# Shaping a minibinder against an AsnC/Lrp ligand-binding domain

The starting design was a 68-residue minibinder that laid its first and third helices across the strands and an adjoining loop of its target. That target was a protein from Nitrosopumilales containing the ligand-binding domain of an AsnC/Lrp transcription regulator, and the sequence used may be just one domain of it.

Target sequence: MLAYILLNCMPSQEKNIIDDLNKIPEVIEVNGIMGKYDIIVKITGDLPDEIDLAVRKIRSINGVTSSYTMTAIYGQGGSIDKK

Starting design: PNFPFATEEERAQLRRYADALGFSEEEFVRILRRAERAIERGEFRGFTIRERIILEMLREMRRQRARQ

Co-folded model of the target and the binder:
Amino acid sequence: MLAYILLNCMPSQEKNIIDDLNKIPEVIEVNGIMGKYDIIVKITGDLPDEIDLAVRKIRSINGVTSSYTMTAIYGQGGSIDKK
Amino acid sequence: PNFPFATEEERAQLRRYADALGFSEEEFVRILRRAERAIERGEFRGFTIRERIILEMLREMRRQRARQ
Repeated sequence: MLAYILLNCMPSQEKNIIDDLNKIPEVIEVNGIMGKYDIIVKITGDLPDEIDLAVRKIRSINGVTSSYTMTAIYGQGGSIDKK
Repeated sequence: PNFPFATEEERAQLRRYADALGFSEEEFVRILRRAERAIERGEFRGFTIRERIILEMLREMRRQRARQ
């Protein structure tokens, strides 16, 4: 089961955020991107609960200012972050 | 337009993801077409990181639908 998360970061916090991302077992790829978001994170898990847990951990990282979750699970109401 | 691998709803979802990734509508159409050919041929080279996300999400959506 696959998901991607786009992140925006506080200025100068990208290195710290990447370090914290690499500590999360469900995170298998981290790449910098240009545009609306700063970082894209690839997540894998066997169960939806594992994906949900990883998303919550990522959102809790100090310096993450916004996120956008992309999932392939039909019927979850899309990937729009609730504010 | 001749090869709907994705349902209309799945295509709309992938388009929103493409917008978030910074792709134009024209770019999204080309990427989706390339992803369809890649799946058909089994060859996945030549995609950038952002383009590969569209391909991999399409493959995952198709896999999830097939399990039903």

All structures here, and every gain, loss or tie, were estimated by computation rather than measured.

From the binder's helix 1, Glu9, Gln13, Tyr17, Ala20 and Leu21 met the target's Leu6 and its stretch from Tyr68 to Tyr74. From helix 3, Ile49, Ile53, Glu56, Met57, Glu60 and Met61 covered a patch including the target's Leu2, Tyr4, Asn31, Ile40, Lys42 and Ala72. Each round made one change to the best design so far, called the reference, and was compared with it.

## Round 1: Tyr17Leu

We began in helix 1, where the binder's Tyr17 lay against the target's Tyr68 and Met70 and hydrogen-bonded to the backbone of Thr71. Putting leucine there gave a large predicted loss.

Leu17 touched only Met70, and the binder's Gln13 also lost its bond to the Thr71 backbone. Leucine probably lacked both the reach and the hydroxyl that this spot called for.

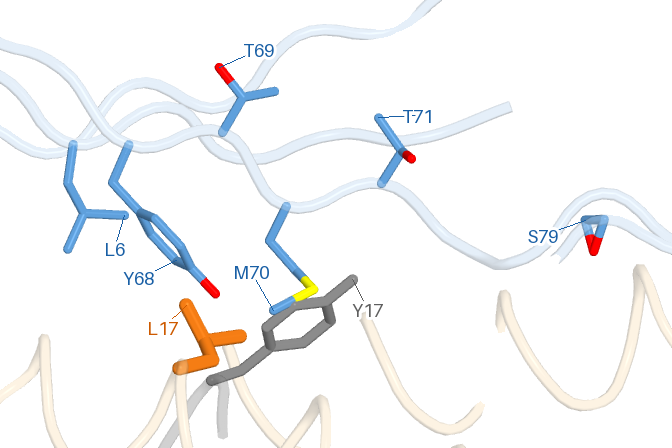
Tyr17Leu near the target's Tyr68, Met70 and Thr71, with the old side chain in gray, the new one in orange and target residues in blue. Only one of the repeated predictions is pictured each time, with dashes for its possible hydrogen bonds; the discussion ignores those that don't recur across predictions.

## Round 2: Tyr17Arg

The same tyrosine, with its ring contacts and backbone bond, was next exchanged for arginine. This variant ranked far worse.

It could not be placed on the target with confidence, so its contacts are unknown. Arginine is long and can donate hydrogen bonds, but a flexible, charged chain may be a poor substitute for a ring beside Met70.

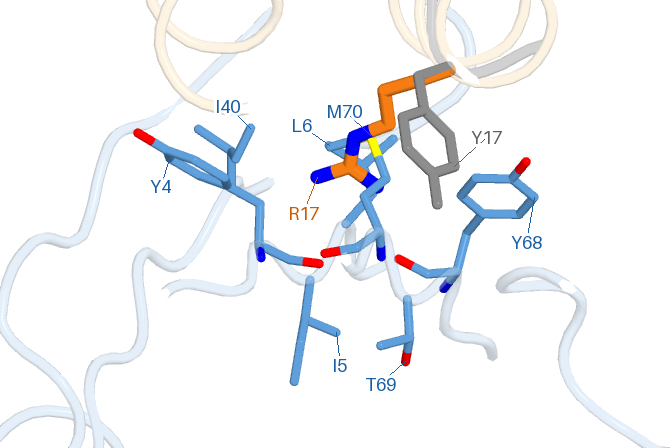
Tyr17Arg, laid onto the earlier design's pose, near the target's Leu6, Tyr68 and Met70.

## Round 3: Glu56Met

In helix 3, the binder's Glu56 formed a hydrogen bond with the target's Tyr4 and a salt bridge with Lys42. Methionine in its place was predicted to be neutral, and the starting design remained the reference.

Met56 simply rested against Tyr4. Either the polar links were worth little, or nonpolar contact made up for them.

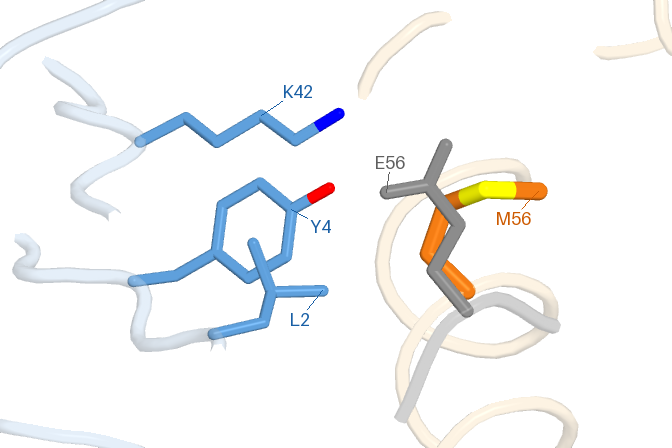
Glu56Met beside the target's Leu2, Tyr4 and Lys42.

## Round 4: Met57Leu

Next door, the binder's Met57 touched the target's Tyr4, Thr71 and Ala72. The change to leucine was a predicted gain, and this design became the reference.

Leu57 sat against Tyr4 and Met70. Elsewhere in the binder, Gln13 gained contact with the target's Tyr74, and Glu56 now leaned against Tyr4. Leucine is less flexible than methionine and may have filled this hydrophobic spot more neatly.

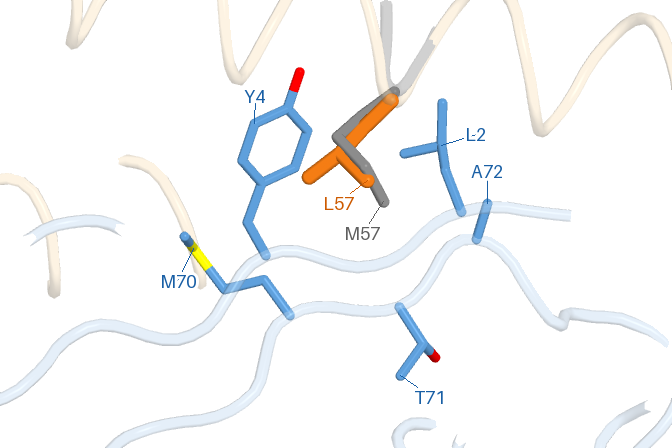
Met57Leu among the target's Tyr4, Met70, Thr71 and Ala72.

## Round 5: Leu57Ala

The new Leu57, in contact with the target's Tyr4 and Met70, was then changed to alanine. The predicted loss was large.

Ala57 had no consistent contact, and the binder settled in a different position. Its Gln13, Leu21 and Glu60 lost their links to the target's Thr71, Met70 and Leu2, respectively. Salt bridges from the binder's Asp19 and Glu56 to Lys36 and Lys42 appeared but did not compensate. Nonpolar bulk at position 57 seemed to hold the binder in place.

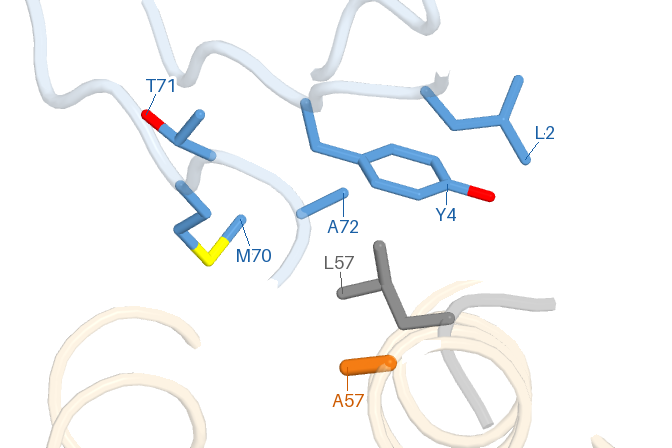
Leu57Ala near the target's Tyr4, Met70 and Ala72.

## Round 6: Tyr17Ser

In the reference, the binder's Tyr17 lay along the target's Tyr68, Met70 and Thr71, still bonded to the Thr71 backbone. Serine here was predicted to be strongly deleterious.

Ser17 reached only Met70, and the binder's Ile49 came away from the target's Asn31. A hydroxyl alone was apparently not enough: tyrosine's ring likely both covered the surface and carried that hydroxyl out to its partner.

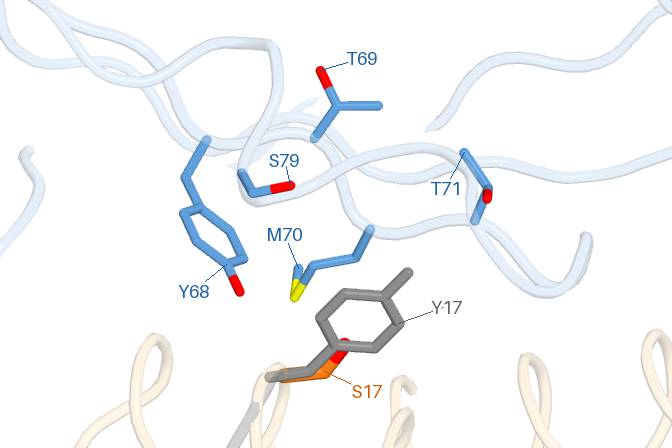
Tyr17Ser facing the target's Tyr68, Met70 and Thr71.

## Round 7: Met61Val

Further along helix 3, the binder's Met61 rested on Ala72 in the target's loop. With valine there, the design ranked worse.

Val61 still touched Ala72, but the binder's Gln13 lost contact with the target's Tyr74. Valine is shorter and less at home in a helix, and it may have supported this end of the interface less well.

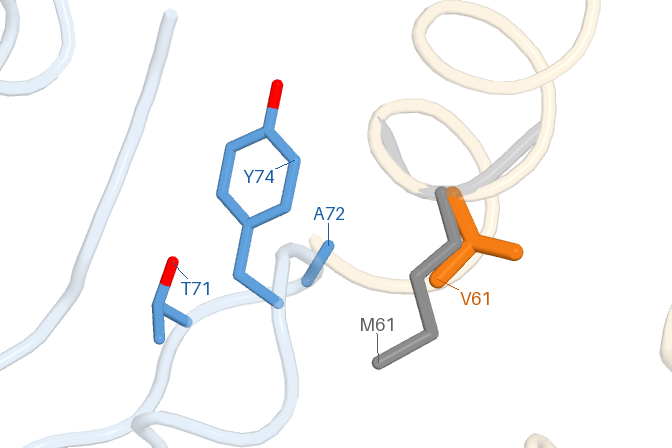
Met61Val near the target's Thr71, Ala72 and Tyr74.

## Round 8: Gln13Met

The binder's Gln13 hydrogen-bonded to the target's Thr71 backbone and touched Tyr74. Swapping it for methionine left the ranking about level, and the glutamine stayed.

Met13 lay against Ala72 and Tyr74, while the binder's Leu57 picked up Thr71. A similarly slender side chain seemed able to trade the hydrogen bond for nonpolar contact.

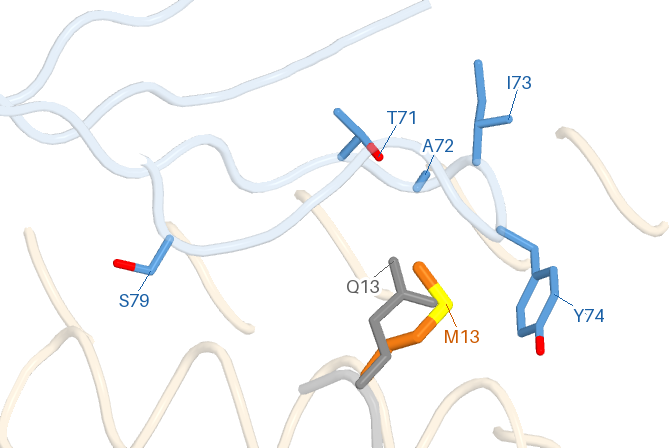
Gln13Met alongside the target's Thr71, Ala72 and Tyr74.

## Round 9: Gln13Tyr

Tyrosine then replaced that same Gln13, with its bond to the target's Thr71 and its contact with Tyr74. The result was a large predicted loss.

Yet Tyr13 bonded to the backbones of Thr71 and Ile73 and still touched Tyr74. The binder's Glu56 regained its polar links, while Glu60 left the target's Leu2. These contacts do not explain so large a drop, though a rigid ring may have been awkward to fit beside the loop.

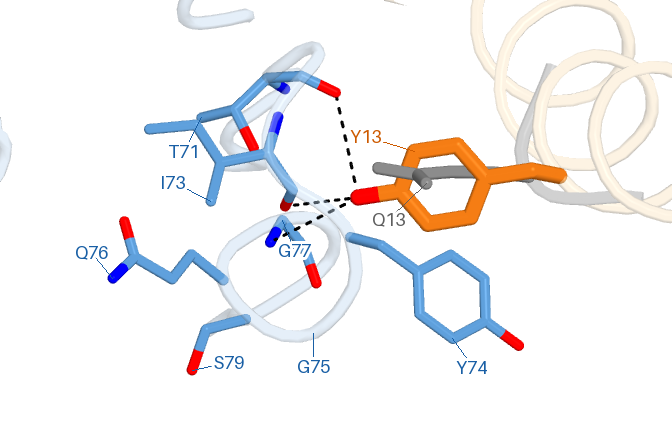
Gln13Tyr beside the target's Thr71, Ile73, Tyr74 and Gly75.

## Round 10: Glu60Tyr

Back in helix 3, the binder's Glu60 touched the target's Met1, Leu2 and Ala72. Tyrosine at this position was predicted to be deleterious.

Tyr60 kept the same partners, and the binder even added contacts through Glu56 and Leu57, so the contacts gave no clear cause. Perhaps glutamate's charge was useful near the start of the target chain.

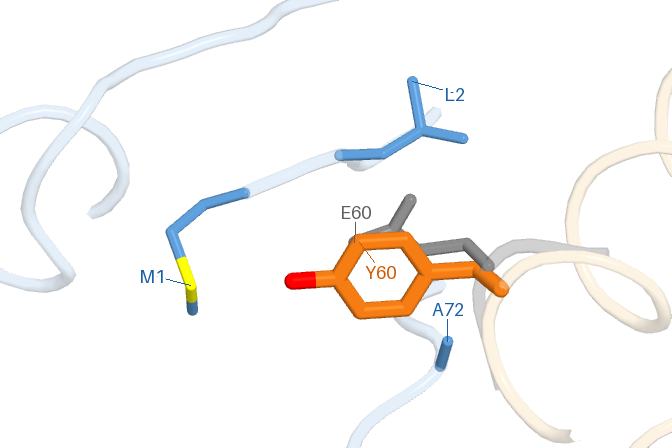
Glu60Tyr next to the target's Met1, Leu2 and Ala72.

## Round 11: Glu60Trp

Tryptophan was also tried in place of Glu60, against the target's Met1, Leu2 and Ala72. It ranked worse than the reference.

Again the partners were unchanged. Together, the two aromatic variants suggested that this spot preferred a slim or acidic side chain, without showing which property mattered.

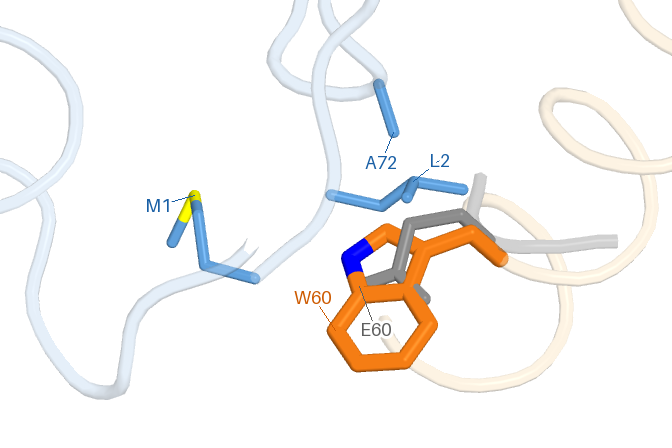
Glu60Trp next to the target's Met1, Leu2 and Ala72.

## Round 12: Ile53Val

The binder's Ile53, in helix 3, sat against Tyr4 and Ile40 on the target's strands. Valine there was predicted to be beneficial, and it joined Leu57 in the new reference.

Val53 kept both partners and added Met70, while the binder's Leu57 gained Thr71. Removing one carbon may have let the helix settle closer to the strands.

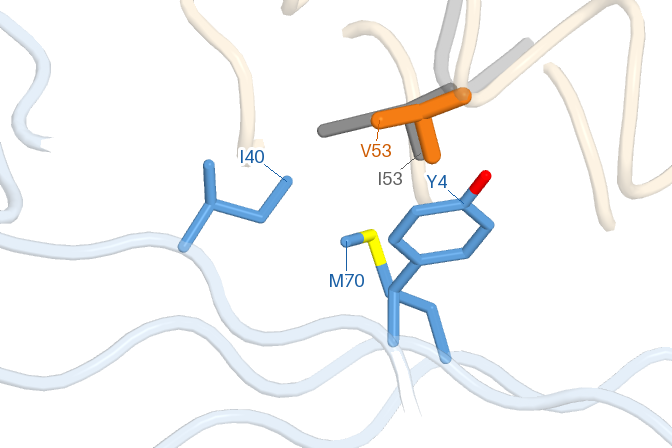
Ile53Val among the target's Tyr4, Ile40 and Met70.

## Round 13: Glu56Leu

By now the binder's Glu56 was simply leaning on the target's Tyr4. Leucine brought neither a predicted gain nor a loss, and was not kept.

Leu56 only grazed Leu2, Tyr4 and Lys42. The binder's Gln64 reached the target's Ala72, while Glu60 slipped off Met1 and Leu2. As with methionine, the charge at position 56 appeared dispensable.

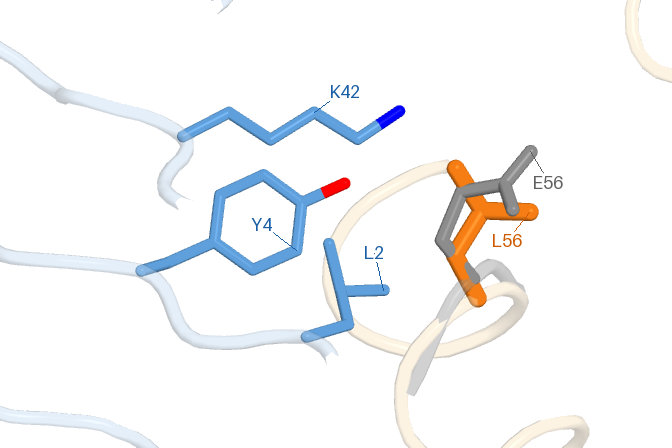
Glu56Leu near the target's Leu2, Tyr4 and Lys42.

## Round 14: Val53Phe

Phenylalanine next replaced the binder's Val53, which touched the target's Tyr4, Ile40 and Met70. This was a predicted loss.

Phe53 kept Tyr4 and Met70 but missed Ile40, and the binder's Leu21 and Leu57 lost Met70 and Thr71, respectively. New links from its Arg50 and Arg52 to the target's Ile33 and Glu29 did not make up the difference. The ring probably propped the surfaces apart, in keeping with valine's advantage over isoleucine.

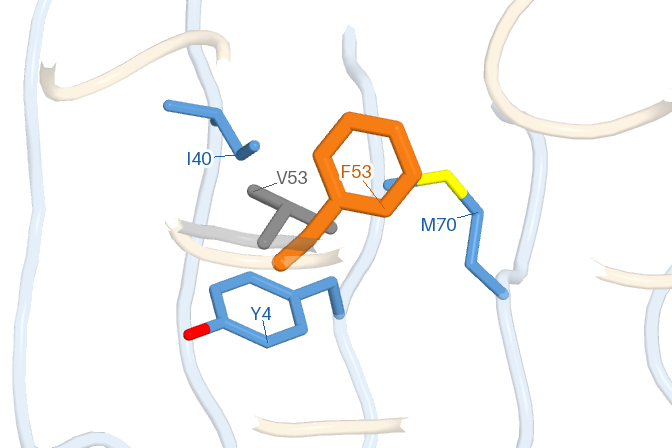
Val53Phe among the target's Tyr4, Ile40 and Met70.

## Round 15: Arg16Glu

In helix 1, the binder's Arg16 just brushed the target's Tyr68. Reversing its charge with glutamate was predicted to be neutral, so the reference stood.

Glu16 was equally marginal, suggesting that charge mattered little here. The binder's Gln13 lost its bonds to the target's Thr71 and Ile73 backbone, another sign that these were not essential.

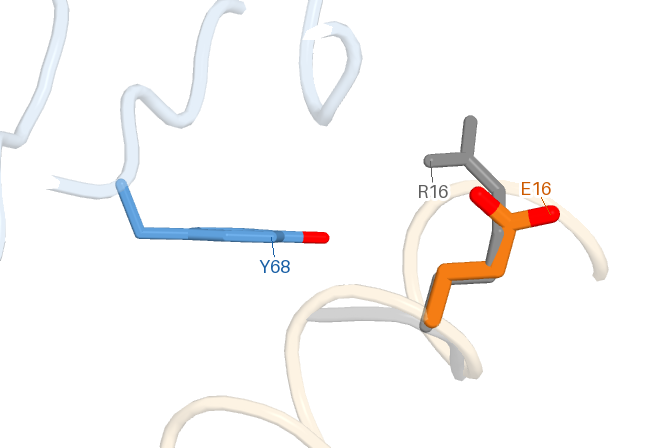
Arg16Glu near the target's Tyr68.

## Round 16: Arg67Ala

Near the end of helix 3, the binder's Arg67 made no lasting contact with the target. The alanine variant ranked about the same and was set aside.

Ala67 stayed clear of the target too, which likely explains the tie.

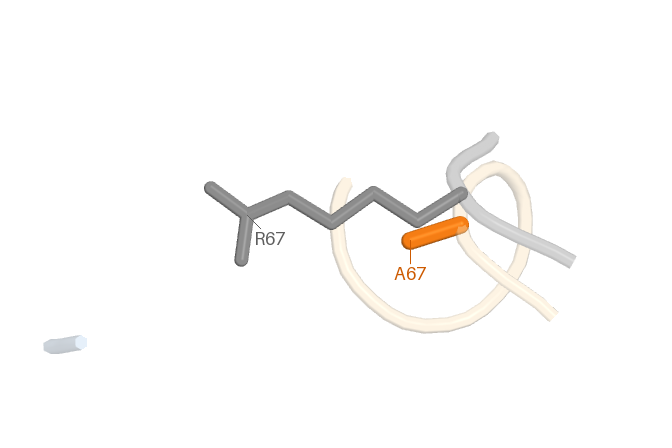
Arg67Ala, with no target residue close enough to be drawn.

## Round 17: Glu56Asp

The binder's Glu56, resting on the target's Tyr4, was shortened to aspartate. The predicted effect was neutral, and glutamate was retained.

Asp56 touched Leu2 and Tyr4, hydrogen-bonded to Tyr4 and formed a salt bridge with Lys42. The binder's Arg52 paired with the target's Glu29, while Val53 lost Ile40. The extra polar links may have gained little because water competes for such partners.

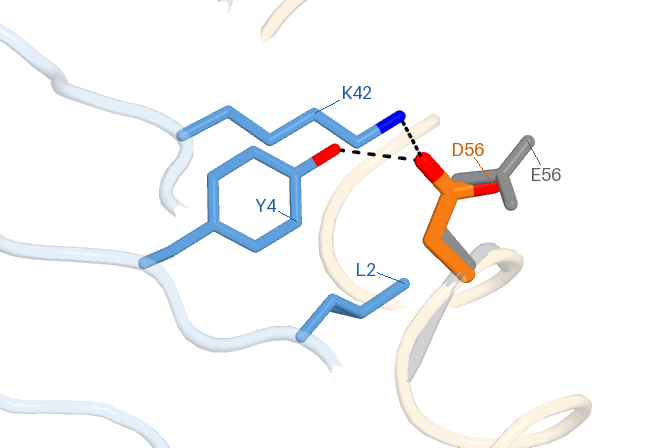
Glu56Asp beside the target's Leu2, Tyr4 and Lys42.

## Round 18: Arg52His

The binder's Arg52, in helix 3, had only glancing contact with the target's Tyr4. With histidine there, the design ranked far worse.

No reliable placement on the target emerged. So faint an original contact does not explain this, although arginine may have supported the binder's own fold or a favorable charge balance.

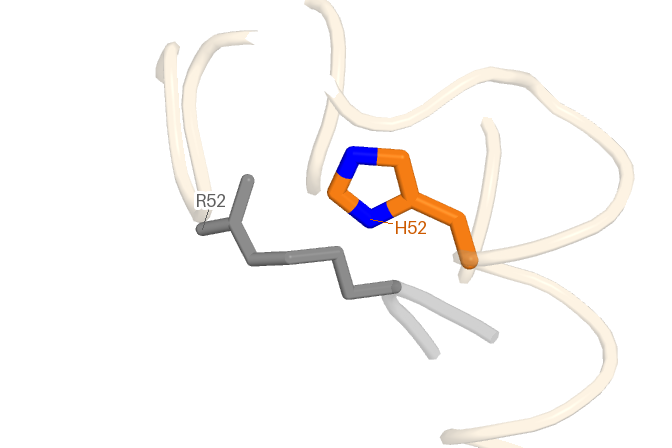
Arg52His, with no target residue near enough to be shown.

## The final design and what this target wants

The best design overall was the reference from round 12, carrying Ile53Val + Met57Leu. It ranked far better than the start, and its interface was predicted with confidence.

Final design: PNFPFATEEERAQLRRYADALGFSEEEFVRILRRAERAIERGEFRGFTIRERVILELLREMRRQRARQ

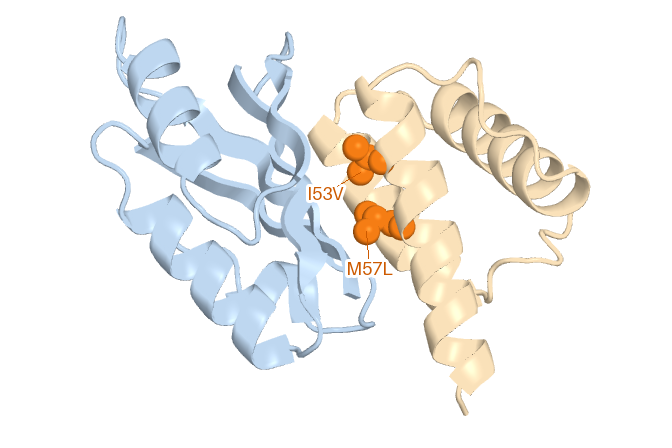
The whole final complex, with the target in pale blue, the binder in pale orange and the changed side chains, Val53 and Leu57, as orange spheres.

The predictions favored a closely fitted hydrophobic center over the target's Tyr4, Ile40 and Met70, with a small valine at binder position 53 and a leucine at 57. They also favored tyrosine at 17, whose ring covered the target's Tyr68 and Met70 while its hydroxyl could reach the Thr71 backbone. The binder's Glu9, Ala20, Leu21 and Ile49 completed the interface but were never varied.

Along the target's loop, the predictions favored slender side chains: glutamine or methionine at binder position 13, glutamate at 60 and methionine at 61. Position 56 accepted acidic and nonpolar residues alike, and 16 and 67 tolerated the changes tried. The moves to avoid were replacing Tyr17, shrinking 57 to alanine or 61 to valine, putting aromatic rings at 13, 53 or 60, and exchanging Arg52 for histidine. Across these predictions, a good fit seemed to count for more than added hydrogen bonds or salt bridges.